Design review of a minibinder against the PTS system mannose-specific EIIAB component

The target was the PTS system mannose-specific EIIAB component of Lacticaseibacillus paracasei, possibly a single domain of it.

Target sequence: MIKYMFVTHGELAKGMMDAVRLIMGEDQEIYIDSISHKTSIHNFGKKVANTIVELDEGDGVIVLTDLALASPYNQASLAYKRIGNTVKYKVIAGTNLPMMLEAVSQRLQGNNDIEDVTQRILMQGRDGVKEFFEELNKYTETNPRNGFVEGNENIT

Starting binder sequence: MDKEMVREQLESLREALEMLRSGDPRYKLKTFDSIGYIQVLIIIAQGDDFDEESWDKKDERGEALDSASIEEFEEILKEAIEEAEEIVAN

This is the structural model for those sequences.
């Protein structure tokens, strides 16, 4: 079974898991951790590496983080040198709720291919980012007669 | 080495130093963000030529920053800025 950790700033991970449980079921569990300006970041980095090793059941670990180039992402990436080749793992930044839902969905389907699961998570994260009037405008450009009426300020 | 990305992190380190001197508590997290990502870029650039001694020194620096007084933190941050400046310049 692929294992997941979700590491973020502040209360984000808790709030995201609340939403995941609301949508996918109250029994859904993902390891979460967080940082603040009071966190010992180097020690946190060692904890992340140790947790990856402890979570692994032989199919690898996907580390989900909130913000690229920030300490959760950086410390998970640097874990590569602390762990070596003992555990296969992936590090994703910019995690949103569609990504979290895809991670749970793939786990429920029993997908243990960490390369495939990682790409599916990234795809769902990108596909889940939409703006309604941009979507409407795309439809209007390809289907002019079905487009929204002129005068909506949010349609270009 | 992605020198443009190192230059971005160098600017962030300079901002962190100004935060530290002005008493803005965000200086610590901003420092660790930039130092951490520069270390990621160095490891990527080293590839199979991984320098374990350099890694060990940077690992010890991270531990020192965790427990540093504000004066020690500033000294280490200035050293990190100088290292980043050398990377960008070479």
């Amino acid at each position: 079974m692929i294992k997941y950790m979700f590491v973020t700033h502040g209360e984000l991970a808790k709030g995201m898991m609340d939403a995941v449980r609301l949508i996918m079921g109250e029994d859904q569990e993902i390891y979460i951790d967080s940082i603040s300006h009071k966190t010992s970041i180097h020690n946190f980095g060692k904890k992340v590496a140790n947790t990856i090793v402890e979570l692994d059941e032989g199919d690898g670990v996907i580390v989900l983080t909130d913000l690229a180039l920030a300490s959760p992402y950086n410390q998970a990436s640097l874990a590569y040198k602390r762990i070596g080749n003992t555990v296969k793992y992936k590090v994703i930044a910019g995690t949103n709720l569609p990504m979290m839902l895809e991670a749970v969905s793939q786990r429920l389907q029993g997908n243990n291919d960490i390369e495939d699961v990682t790409q599916r998570i990234l795809m769902q994260g990108r596909d889940g980012v939409k703006e309604f009037f941009e979507e409407l405008n795309k439809y209007t450009e390809t289907n002019p007669r079905n487009g929204f009426v002129e005068g909506n300020e949010n349609i270009t | 080495m992605d020198k443009e990305m190192v230059r971005e992190q160098l600017e962030s380190l300079r901002e962190a130093l100004e935060m530290l001197r002005s008493g803005d508590p965000r200086y610590k997290l901003k420092t660790f963000d930039s130092i951490g990502y520069i270390q990621v870029l160095i490891i990527i650039a080293q590839g199979d030529d991984f320098d374990e001694e350099s890694w060990d020194k940077k690992d010890e620096r991270g531990e020192a920053l965790d427990s540093a007084s504000i004066e020690e933190f500033e000294e280490i941050l200035k050293e990190a800025i100088e290292e980043a400046e050398e990377i960008v310049a070479n």

All structures and binding changes described here were predicted by computation, not observed in experiments.

Round 1 applied p.Tyr37Met and p.Asp66Leu to the starting binder, the first template, and predicted binding was far weaker. Tyr37 in binder helix 2 had rested against target Leu69 and Asn74, while Asp66 in helix 3 had hydrogen-bonded to the target backbone at Ile41, His42 and Asn43. The variant could not be placed reliably. Leucine cannot form those bonds, a plausible cause, although the methionine may also have contributed.

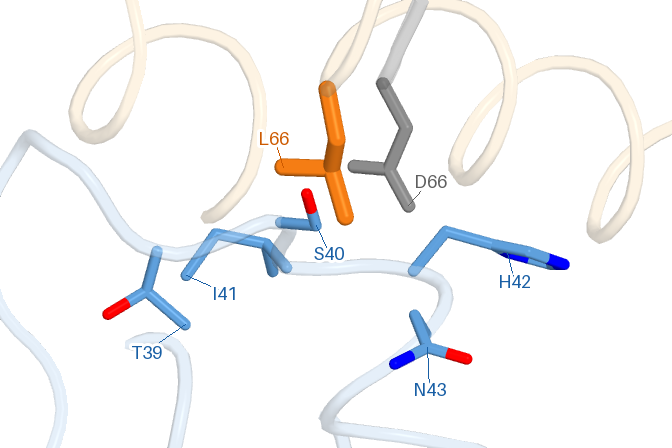
Binder edit p.Asp66Leu overlaid on the template's pose, with the old side chain gray, the new one orange and target Thr39 through Asn43 blue. These views use one predicted model apiece and draw its polar contacts as dashes; the description keeps to bonds found in a majority of the models.

Round 2 combined p.Lys28Gln and p.Gln39Arg in helix 2, and predicted affinity fell sharply. Binder Lys28 had only grazed target His37, whereas Gln39 had lain against target Leu78. No dependable bound arrangement emerged. An arginine may have been unwelcome near the target's positive Lys81 and Arg82, but the edits were not tested separately.

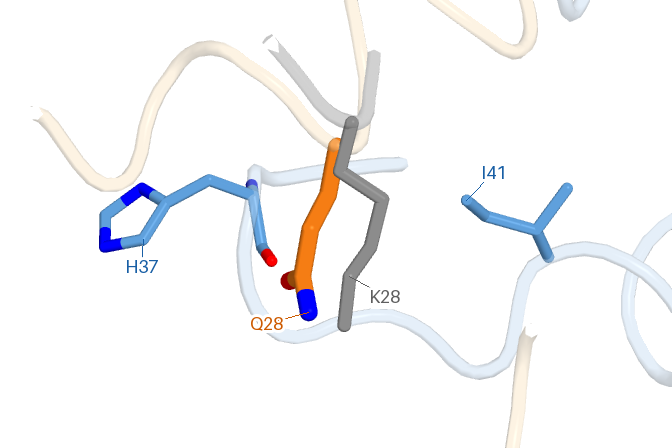
Binder edit p.Lys28Gln with target His37 and Ile41.

In round 3, p.Met19Leu and p.Val40Ile were predicted to stabilize the complex, and both entered the template. Binder position 19, in helix 1, had no lasting target contact before or after. Ile40 in helix 2 met target Asn74 and Leu78, as valine had, and its extra carbon may have filled that space better, though an internal effect of Leu19 was also possible. Elsewhere, binder Leu29 reached target Ser36, and binder Trp55 left target Arg82.

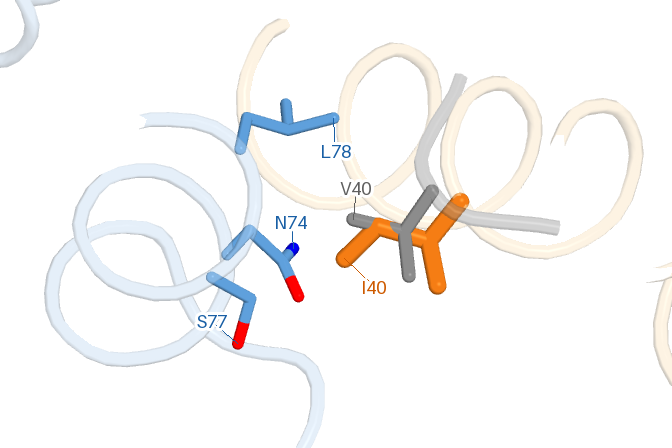
Binder edit p.Val40Ile with target Asn74, Ser77 and Leu78.

Round 4 tried p.Phe32Tyr in helix 2, and predicted binding was essentially unchanged, so the template kept phenylalanine. Either ring leaned on target Ile41, suggesting that the hydroxyl added little. A salt bridge appeared between binder Glu63 and target Lys46 without evident benefit.

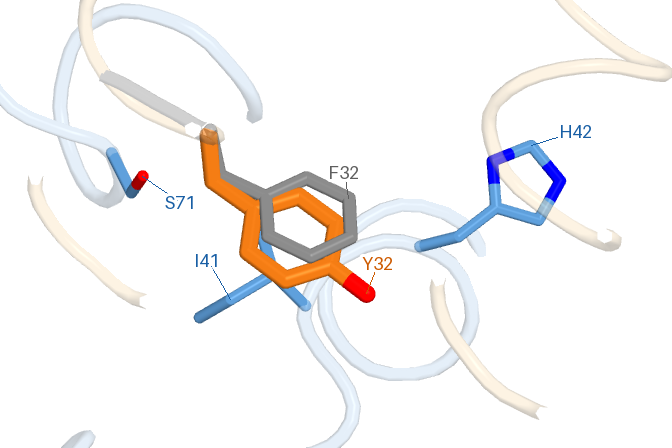
Binder edit p.Phe32Tyr with target Ile41, His42 and Ser71.

Round 5 paired p.Asp33Met with p.Asp59Glu, and the predicted effect was strongly negative. Asp33 in binder helix 2 had hydrogen-bonded to both the side chain and backbone of target Ser71. Asp59 in helix 3 had a hydrogen bond to target His42 and a salt bridge to target Arg82. The variant found no convincing position. Methionine removed a carboxylate and glutamate lengthened the reach of another, so either could have upset these polar contacts.

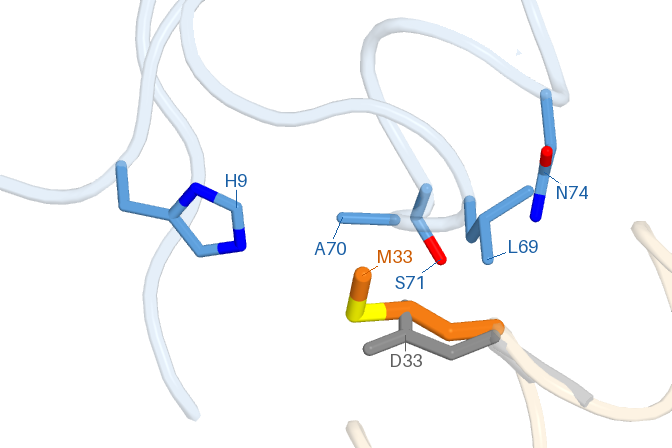
Binder edit p.Asp33Met overlaid on the template's pose, with target Ala70, Ser71 and Asn74.

With p.Arg26Gln and p.Phe32Trp in round 6, the modelled interface improved, and both helix 2 edits were carried forward. Binder Gln26 touched target His37, as arginine had. Trp32 kept target Ile41 and extended to His42, making its broader ring the likelier, though unproven, source of the gain. Binder Glu63 formed a salt bridge with target Lys46, while binder Asp59 lost its packing against target His42.

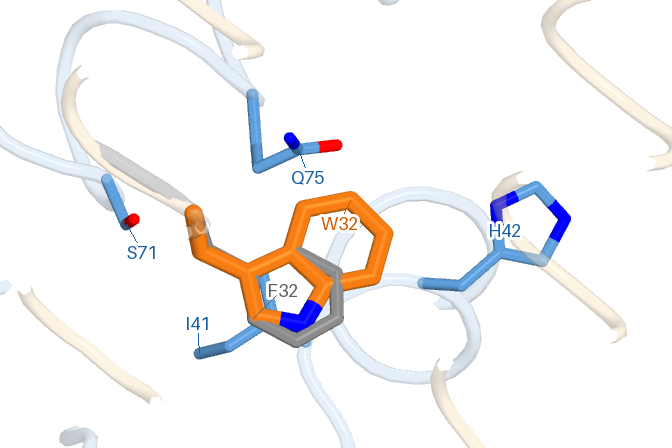
Binder edit p.Phe32Trp with target Ile41, His42, Ser71 and Gln75.

Round 7 introduced p.Ile40Gln, which was predicted to destabilize the complex severely. Binder Ile40 had sat against target Asn74 and Leu78, and with glutamine the binding mode became uncertain. This lone edit suggested that the site needed a nonpolar side chain, since an amide pressed against leucine gives up water without gaining a hydrogen bond from it.

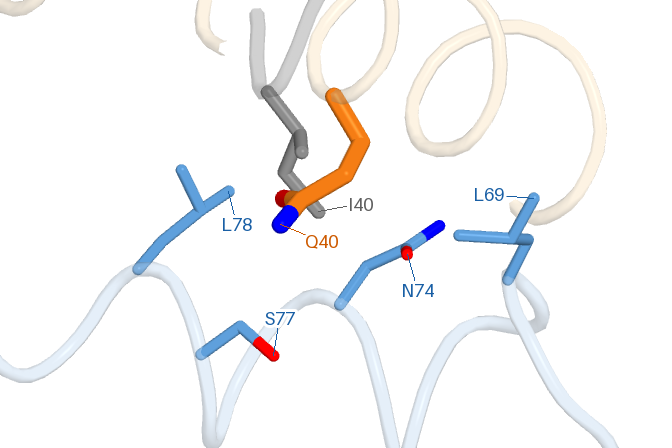
Binder edit p.Ile40Gln with target Leu69, Asn74, Ser77 and Leu78.

Round 8 tested p.Lys28Ser with p.Tyr37Trp, and predicted affinity fell. Binder position 28 still only brushed target His37, and Trp37 lay on target Leu69, as the template's tyrosine did. The larger ring found no new partner, but the contacts did not explain the loss.

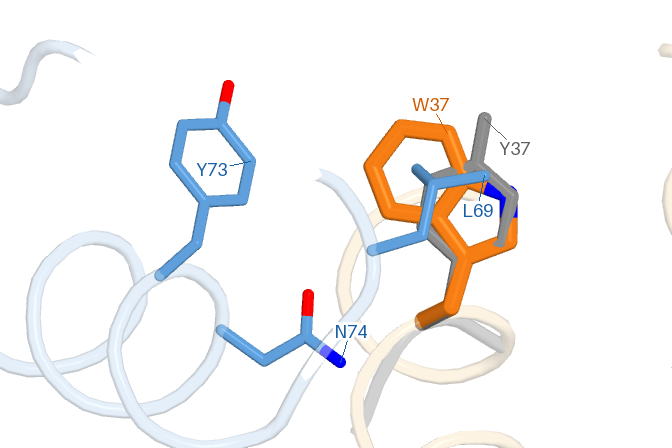
Binder edit p.Tyr37Trp with target Leu69, Tyr73 and Asn74.

In round 9, p.Trp32Phe and p.Trp55Tyr made predicted binding weaker. Binder Phe32 held target Ile41 but fell short of His42. In helix 3, Tyr55 stayed against target Lys81 and exchanged packing on target Leu78 for a hydrogen bond to its backbone. Binder Leu29 gained target Ile35, and binder Ile43 lost target Lys81. Reduced aromatic surface at either edited position could have been responsible.

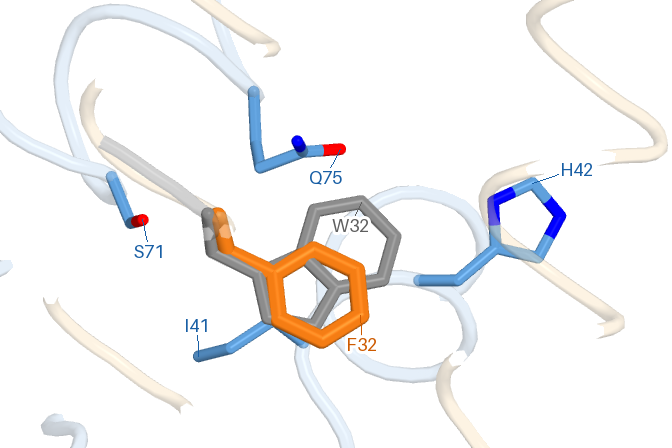
Binder edit p.Trp32Phe with target Ile41, His42, Ser71 and Gln75.

Round 10 introduced p.Tyr37His, and predicted affinity rose, so histidine joined the template. Like tyrosine, it rested on target Leu69, and the contact changes lay elsewhere. Binder Glu52 formed a salt bridge with target Lys81 as binder Ile43 and Phe50 left that lysine. Binder Trp55 reached target Tyr80, and binder Asp59 traded its hydrogen bond to target His42 for packing. The smaller ring may have let the binder settle differently.

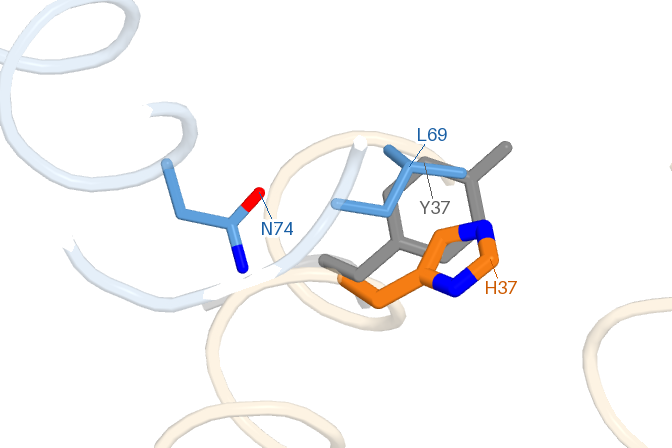
Binder edit p.Tyr37His with target Leu69 and Asn74.

Round 11 combined p.Trp32Tyr and p.His37Tyr, and the modelled interface deteriorated greatly. Binder Tyr32 lost target His42, while Tyr37 touched target Asn74 as well as Leu69. The links from binder Glu52 to target Lys81 and from binder Trp55 to target Tyr80 disappeared. The loss seemed larger than undoing round 10 would explain, which implicated position 32 too.

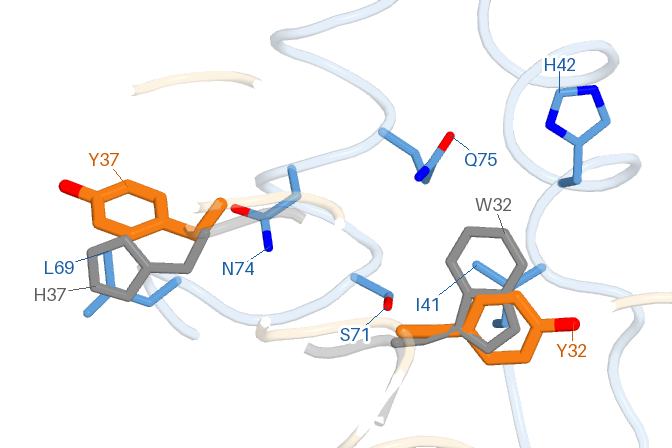
Binder edits p.Trp32Tyr and p.His37Tyr with target Ile41, His42, Leu69 and Asn74.

For round 12, the edits were p.Trp32Tyr and p.Val88Leu, and predicted binding was much weaker. Binder position 88, in helix 4, made no persistent target contact in either form. Tyr32 again missed target His42, and the Glu52 salt bridge and Trp55 contact with target Tyr80 went even though the binder retained His37. Losing Trp32 was the more plausible cause, although Leu88 could have affected the fold.

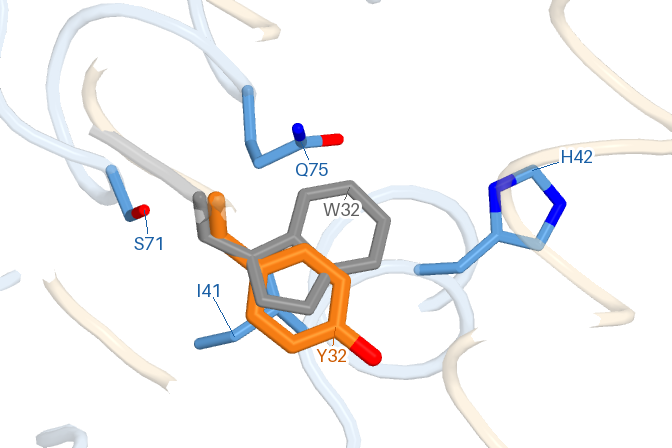
Binder edit p.Trp32Tyr with target Ile41, His42, Ser71 and Gln75.

Round 13 brought p.Gln26Ala and p.His37Tyr, with a negative predicted effect. Binder Gln26 by then had no stable target contact, and alanine merely skimmed target His37. Tyr37 remained on target Leu69, but binder Trp55 lost target Tyr80 and binder Phe50 returned to target Lys81. This partial return to the earlier arrangement pointed toward the tyrosine.

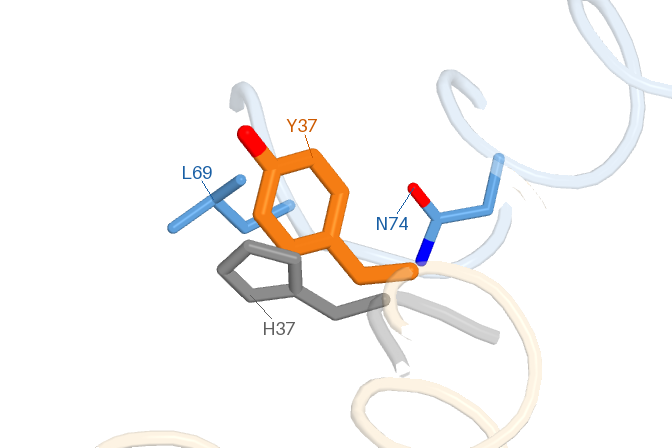
Binder edit p.His37Tyr with target Leu69 and Asn74.

In round 14, p.Trp32Tyr and p.Trp55Tyr were predicted to destabilize the complex substantially. Binder Tyr32 kept target Ile41 without His42, and Tyr55 kept target Lys81 without Tyr80. The binder's Glu52 salt bridge also went. Binder Ile43 picked up target Tyr80, but that apparently could not replace the surface the tryptophans had covered.

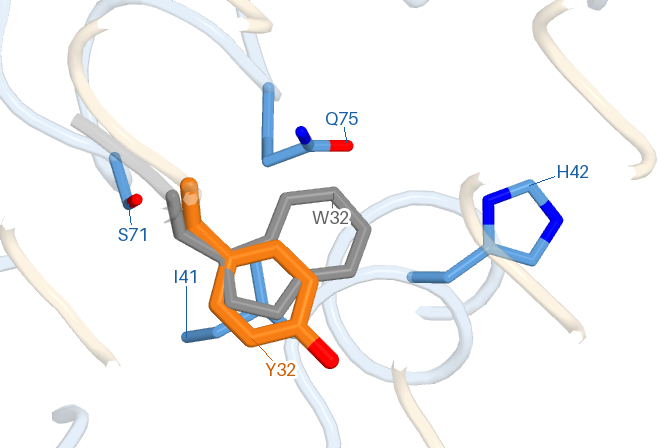
Binder edit p.Trp32Tyr with target Ile41, His42, Ser71 and Gln75.

Round 15 paired p.His37Tyr with p.Arg61Gln, and predicted affinity fell. Neither residue at binder position 61, in helix 3, engaged the target consistently. Tyr37 kept target Leu69, but the contacts that binder Glu52, Trp55 and Asp59 had gained in round 10 were lost, again consistent with a preference for histidine.

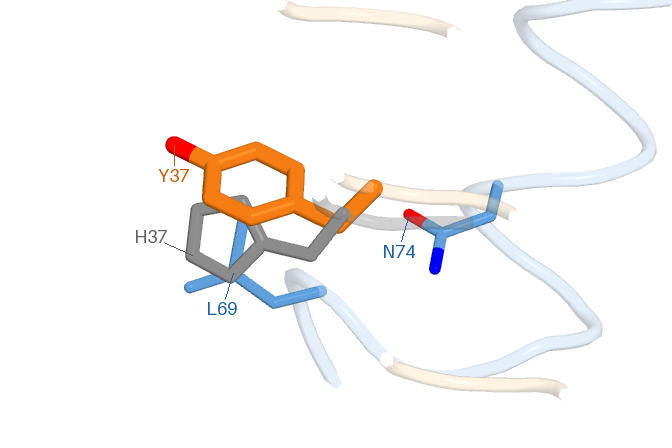
Binder edit p.His37Tyr with target Leu69 and Asn74.

Round 16 tested p.Ile40Arg and p.Trp55Phe, and the predicted effect was heavily negative. Binder Ile40 had contacted target Asn74 and Leu78, and Trp55 had covered target Tyr80 and Lys81. The variant had no trustworthy placement. A charge at position 40 probably suited that site no better than glutamine had, though the smaller ring at 55 may have added to the loss.

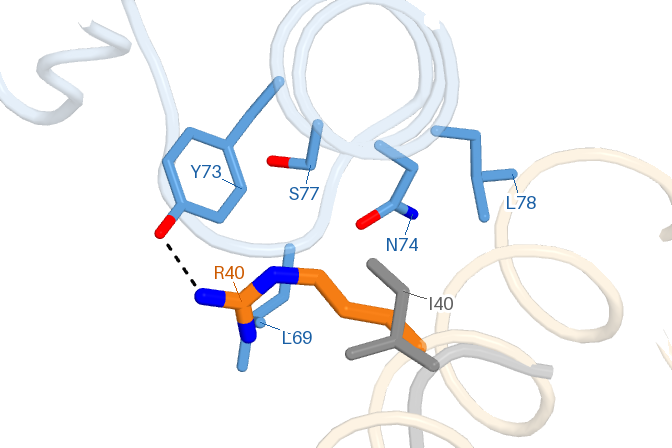
Binder edit p.Ile40Arg with target Leu69, Asn74 and Leu78.

The best design overall was the template from round 10, carrying p.Met19Leu, p.Arg26Gln, p.Phe32Trp, p.Tyr37His and p.Val40Ile. Its predicted binding was far stronger than that of the starting binder, and its interface was modelled with confidence.

Final binder sequence: MDKEMVREQLESLREALELLRSGDPQYKLKTWDSIGHIQILIIIAQGDDFDEESWDKKDERGEALDSASIEEFEEILKEAIEEAEEIVAN

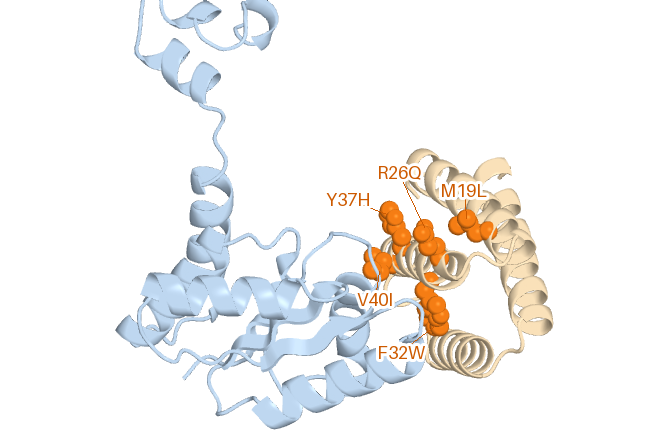
The final complex, with the target pale blue, the binder pale orange and side chains that differ from the start as orange spheres.

The predictions favored an interface carried by binder helices 2 and 3. On helix 2, they preferred tryptophan at 32 to span target Ile41 and His42, histidine at 37 against target Leu69, and a branched nonpolar residue such as isoleucine at 40 against target Asn74 and Leu78. On helix 3, they favored keeping Trp55 against target Tyr80 and Lys81.

The favored design also retained Asp33 for target Ser71, Asp59 for target Arg82 and Asp66 for the target backbone at Ile41 through Asn43, although these, like Trp55, were changed only in paired edits. Binder Leu29 added packing, and Glu52 and Glu63 paired with target lysines, but none was edited. The predictions argued against glutamine or arginine at binder position 40, smaller rings at 32 or 55 and larger rings at 37, and more tentatively against arginine at 39 or replacing the interface aspartates.